Designing a minibinder against a TnsA endonuclease N-terminal domain

The target was a TnsA endonuclease N-terminal domain-containing protein from Bacillaceae, possibly a single domain of the full protein. Its site combined an exposed strand with a largely hydrophobic patch of helices and loops. The binder was a 66-residue minibinder. All structures and binding outcomes here were computational estimates, and none was measured.

Target sequence: MAKRNRGTTKKKIEKWTLEGRGQGVGEDYKPWLTIQDVPSEGITPRHKGWKTGRIHHLMSQLELHYLYELEWSQAVIDIREQYPLLPLERTIEIAESLGIKHPNDPKTQEPIVMTTDFMIQQSPPAMISYLQGK

Starting binder: MSEYFLALIPWAEDDAGEISDLDRLAVLAFIEMIRSRSPPGSRIRAAVERNPETGTLDVLVRRDRQ

In the starting model, binder Tyr4 and Leu6 made backbone hydrogen bonds to target Gln122 and Ile120, pairing the binder's first strand with the target's. The binder's first helix lay across target Leu85, Ile94, Leu98 and Met114.

The first variant, p.Leu6Phe with p.Pro10Tyr, left the binder weaker in the prediction. On the first strand, Phe6 kept the backbone bond to target Ile120 and added contact with Met127. Pro10 had only grazed the target, whereas Tyr10 reached its Leu62, Glu63 and Asp117. The extra contacts did not explain the decline, and either substitution could have caused it.

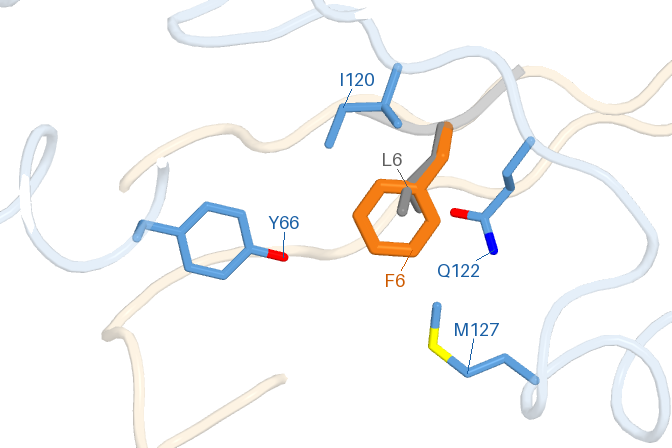
Close-up of p.Leu6Phe near target Tyr66, Ile120, Gln122 and Met127, with the old side chain gray, the new one orange and target residues blue. In every panel, a dashed line is a polar contact in that particular model; some don't hold up in repeat predictions, and the text doesn't count them.

Per the model, p.Leu28Phe probably did not alter affinity. Leu28, on the binder's helix, had touched target Ile94 and Leu98, while the ring kept only Leu98. This position seemed to accept either hydrophobic shape, so the starting design remained the best so far.

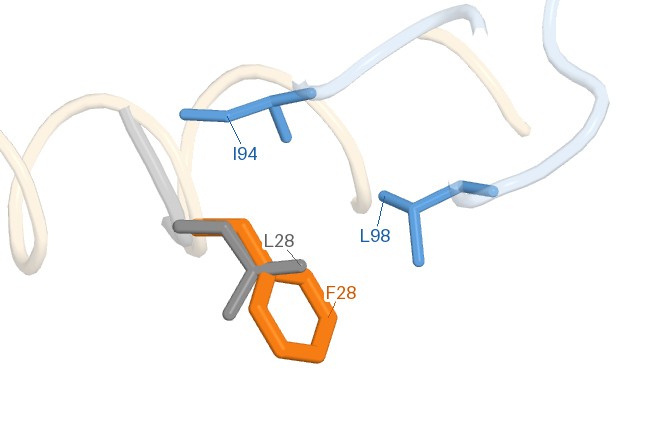
Close-up of p.Leu28Phe with target Ile94 and Leu98.

Next came p.Thr56Ile, with no predicted change from the best design so far. Both side chains on the binder's third strand rested against target Tyr66. Trading a hydroxyl for more hydrocarbon brought no new partner and no evident benefit.

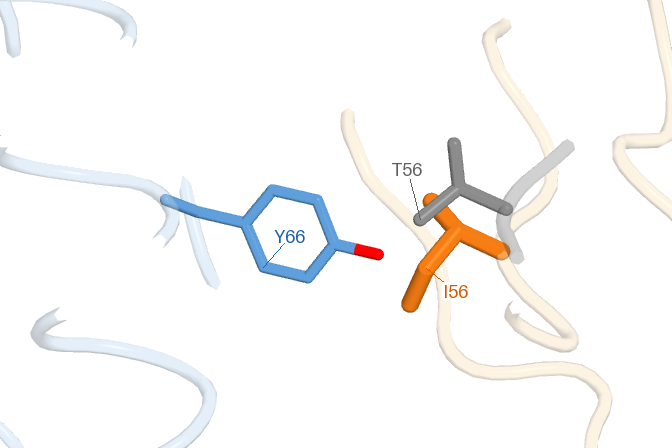
Close-up of p.Thr56Ile with target Tyr66.

The p.Leu22Tyr and p.Arg24Leu double mutant was expected to bind about as avidly as the best design so far. Along the helix, Tyr22 retained target Pro103 and added Met114, and Leu24 settled against Leu98, which the arginine had only brushed. Both were hydrophobic contacts on a hydrophobic surface, but together they were not enough to be carried forward.

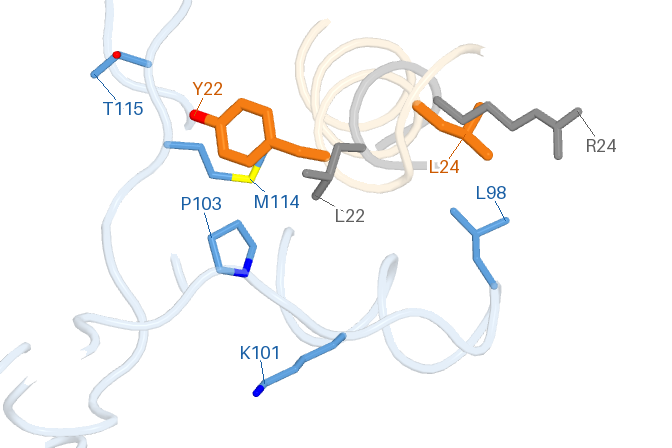
Close-up of p.Leu22Tyr and p.Arg24Leu near target Leu98, Pro103 and Met114.

The p.Ala47Leu substitution left an equally good binder, as modelled. Ala47, on the second strand, had touched target Tyr130, and the larger leucine had no consistent partner. That contact was apparently dispensable.

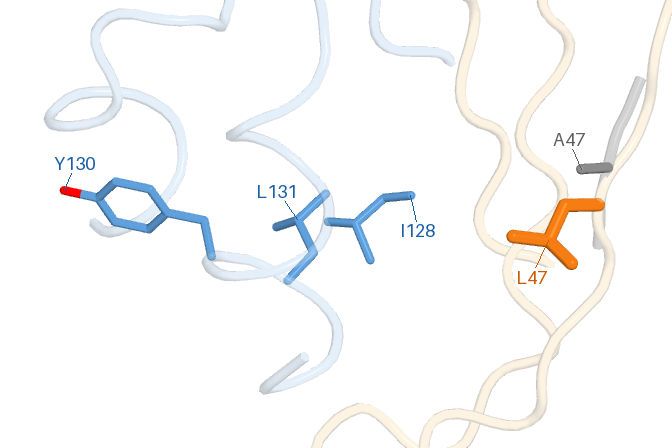
Close-up of p.Ala47Leu near target Ile128, Tyr130 and Leu131.

According to the model, p.Ala29Asn probably lowered affinity. Ala29 had faced target Leu85 from the helix. Asparagine kept that contact and reached Thr91, but neighbouring binder Leu28 lost target Ile94. A larger, polar amide plausibly fitted poorly here, since it would shed water without gaining a hydrogen bond to the target.

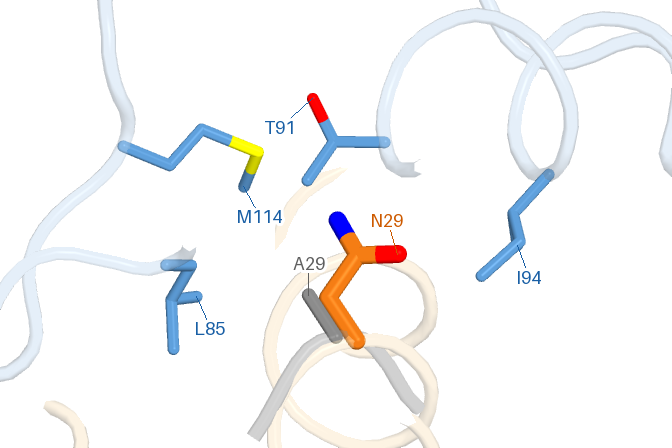
Close-up of p.Ala29Asn among target Leu85, Thr91, Ile94 and Met114.

For p.Leu60Glu, the prediction was no change from the best design so far. Leu60, on the third strand, had leaned against target Pro125 and Leu131, while glutamate merely skimmed Tyr130. Those hydrophobic contacts may have mattered little, or been offset by new hydrogen bonds from binder Leu8 and Arg37 to the target backbone.

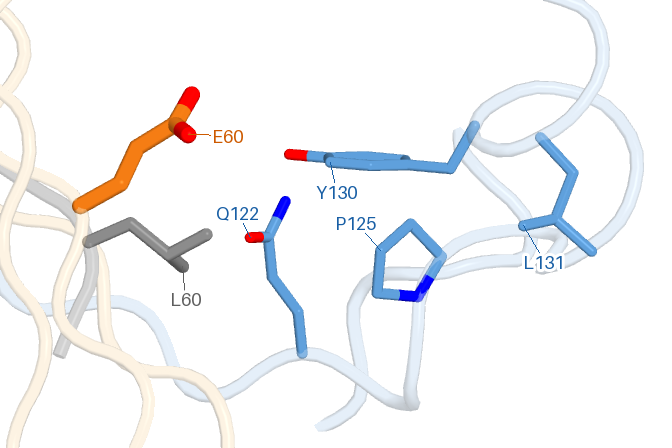
Close-up of p.Leu60Glu near target Pro125, Tyr130 and Leu131.

The p.Ile44Val mutant was predicted to bind more avidly than the best design so far, and it took over that place. Neither side chain at this second-strand position made steady contact with the target, so the contacts did not explain the gain. Removing one carbon may have changed the binder's internal packing. Binder Met33 lost target Met119, as it had in several unchanged or weaker variants, so that loss was a poor guide to outcome.

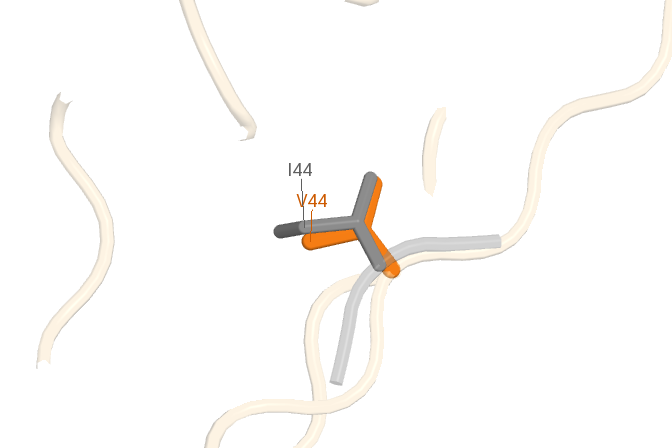
Close-up of p.Ile44Val, with no target residue near enough to be drawn.

On the Val44 background, p.Leu6Tyr with p.Glu32Phe left a much weaker binder in the prediction. Tyr6 kept its backbone bond and extended to target Ile128 and Leu131, while binder Leu8 lost Ile120. On the helix, Phe32 still touched target Ile94 but gave up the glutamate's salt bridge to Arg90. Losing the charge pair and crowding the strand were both plausible costs that this variant could not separate.

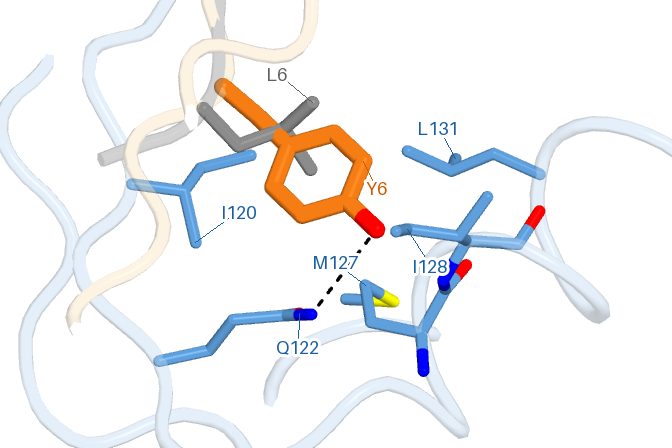
Close-up of p.Leu6Tyr near target Ile120, Gln122, Ile128 and Leu131.

Per the model, p.Leu6Phe with p.Leu8Ile probably reduced affinity. Phe6 again reached target Met127. Ile8 kept the leucine's contacts with Tyr66 and Ile120 and added backbone bonds to Asp117 and Phe118. However, binder Tyr4 lost target Pro125, Phe5 lost Gln121, and Thr54 lost its hydrogen bond to Tyr66. Gains at one end of the strand may have come at the other end's expense.

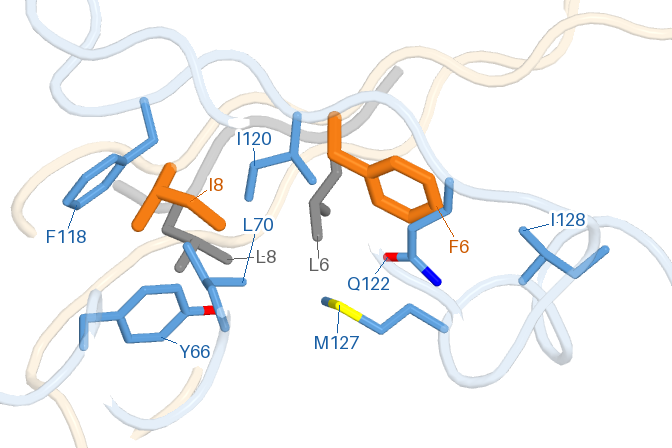
Close-up of p.Leu6Phe and p.Leu8Ile near target Tyr66, Phe118, Ile120 and Met127.

The pairing of p.Leu6Gln and p.Glu32Ala was a predicted regression from the best design so far. Gln6 stayed against target Ile120 and added a hydrogen bond to Gln122, while Ala32 was too short to do more than graze Arg90 and Ile94. The lost salt bridge could have been responsible, but so could a polar side chain beside the hydrophobic Ile120.

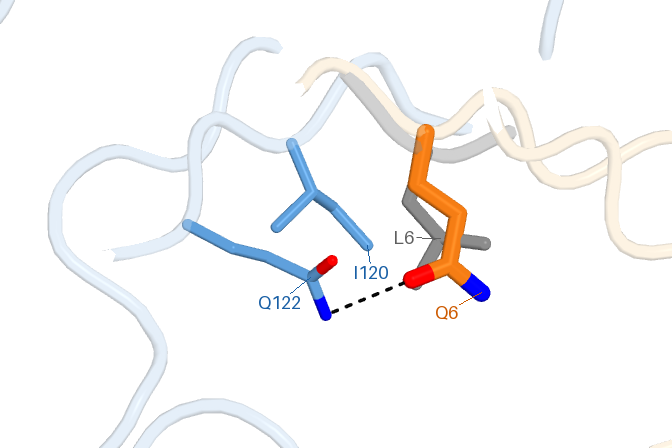
Close-up of p.Leu6Gln with target Ile120 and Gln122.

The p.Ala26Met and p.Thr54Arg mutant was expected to bind more avidly than the best design so far, and both substitutions were kept. Ala26 had scarcely reached target Leu85 and Met114 from the helix, whereas the long, flexible methionine nestled against both and against Thr116. In a binder loop, Arg54 gave up the backbone hydrogen bond to target Tyr66, stayed against that residue and formed a salt bridge with Glu69. Binder Met33 also regained Met119. Filling a hydrophobic gap and pairing opposite charges both made chemical sense, though neither was tested alone.

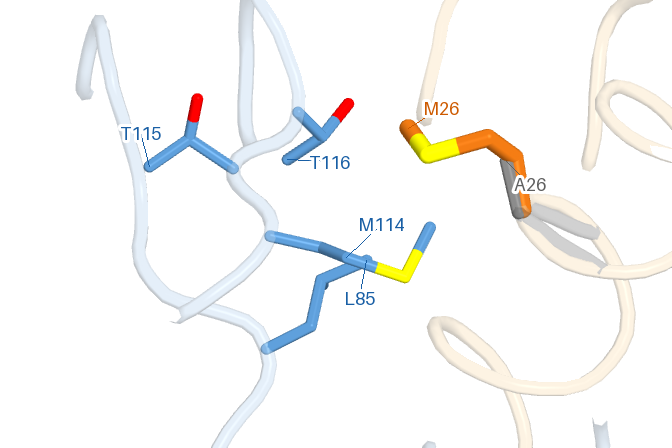
Close-up of p.Ala26Met with target Leu85, Met114 and Thr116.

Made on that new design, p.Phe5Arg with p.Leu8Ile left the binder far weaker by prediction. Phe5 had lain against target Met119 and Gln121. The pose shifted, with Arg5 hydrogen bonding to Tyr66 and Gln122 and taking over Leu6's backbone bond to Ile120. Binder Glu3 likewise replaced Tyr4 opposite Gln122, so the strand had slipped by one residue. Ile8 lost the leucine's contacts with target Tyr66, Leu70 and Ile120.

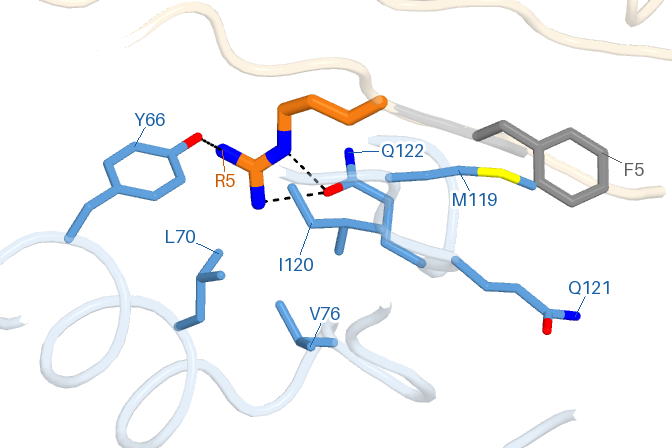
Close-up of p.Phe5Arg near target Tyr66, Met119, Ile120, Gln121 and Gln122.

By the model's estimate, p.Phe5Arg alone probably lowered affinity sharply. The strand slipped in the same way, and binder Tyr4 again lost target Pro125, so the arginine was sufficient without Ile8. The phenyl ring against target Met119 had presumably helped hold the strand in register, a job that a charged, flexible side chain could not do.

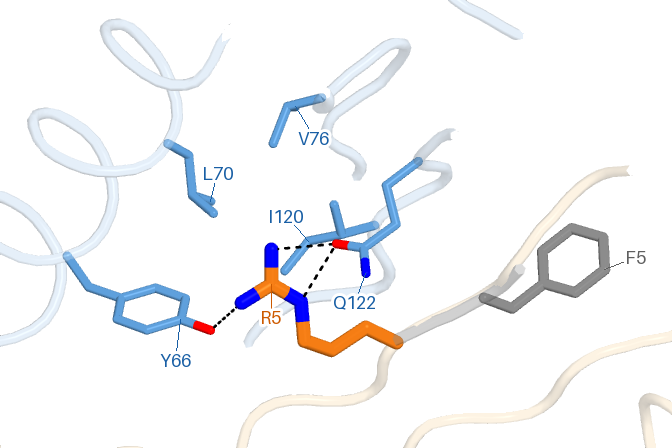
Close-up of p.Phe5Arg near target Tyr66, Ile120 and Gln122, with the old binder laid onto the new pose.

Combining p.Phe5Arg with p.Glu32Asp gave a large predicted regression from the best design so far. The shorter Asp32 preserved both the salt bridge to target Arg90 and the contact with Ile94, but the strand was again out of register. Since Arg5 had done comparable damage alone, this said little about aspartate.

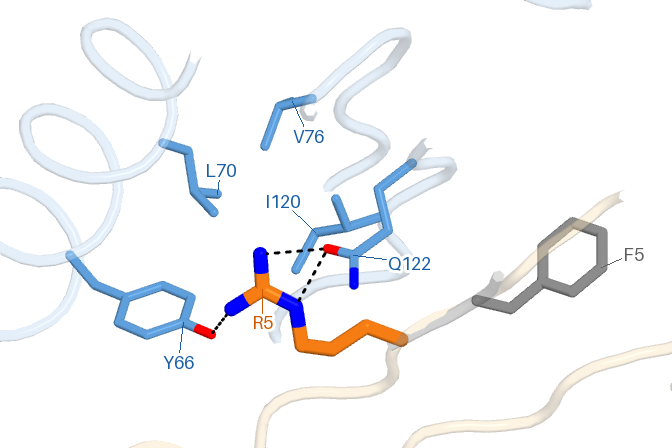
Close-up of p.Phe5Arg in this double mutant near target Tyr66, Ile120 and Gln122, with the old binder laid onto the new pose.

The p.Trp11Ile mutant was predicted to bind just as the best design so far did, and was not adopted. Neither residue at this loop position held a contact with the target, which fitted the lack of effect.

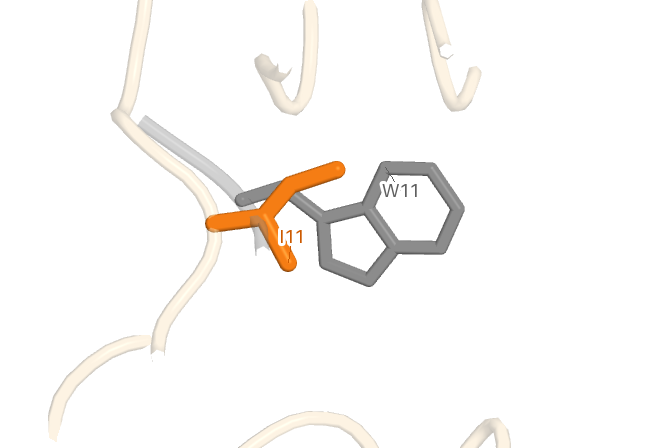
Close-up of p.Trp11Ile, with no target residue within drawing range.

The best design overall carried p.Ala26Met, p.Ile44Val and p.Thr54Arg. It was predicted to bind far better than the starting design, with a confidently modelled interface.

Final binder: MSEYFLALIPWAEDDAGEISDLDRLMVLAFIEMIRSRSPPGSRVRAAVERNPERGTLDVLVRRDRQ

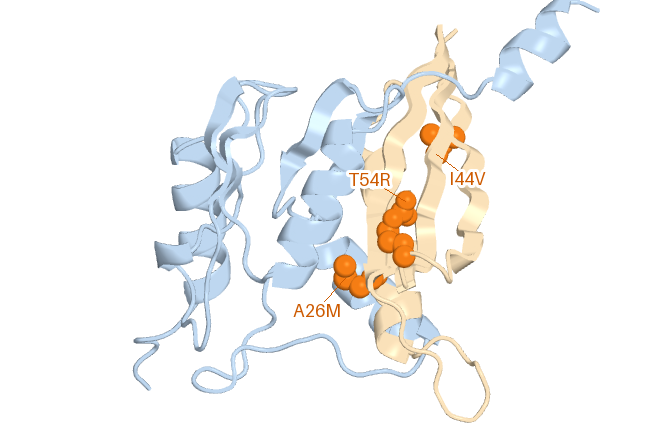
The whole final complex, with the target pale blue, the binder pale orange and side chains that differ from the start shown as orange spheres.

Taken together, the predictions favored a binder strand held in register, with Tyr4 and Leu6 paired to target Gln122 and Ile120, and Phe5 against Met119. Arginine at position 5 was the clearest thing to avoid. Leucines at 6 and 8 looked safest, since every variant replacing them fared worse, although always alongside another substitution.

On the binder's helix, the predictions favored hydrophobic cover for target Leu85, Ile94, Leu98, Met114 and Met119, supplied by Leu25, Met26, Leu28, Phe30 and Met33, with a small alanine rather than asparagine at 29. The favored design also matched charges, placing Glu32 opposite target Arg90 and Arg54 opposite Glu69, though neither pair was tested in isolation. Away from the interface, valine was preferred to isoleucine at 44, while the changes tried at 11, 22, 24, 28, 47, 56 and 60 made little predicted difference. Extra contacts were not worth pursuing when they disturbed the strand pairing.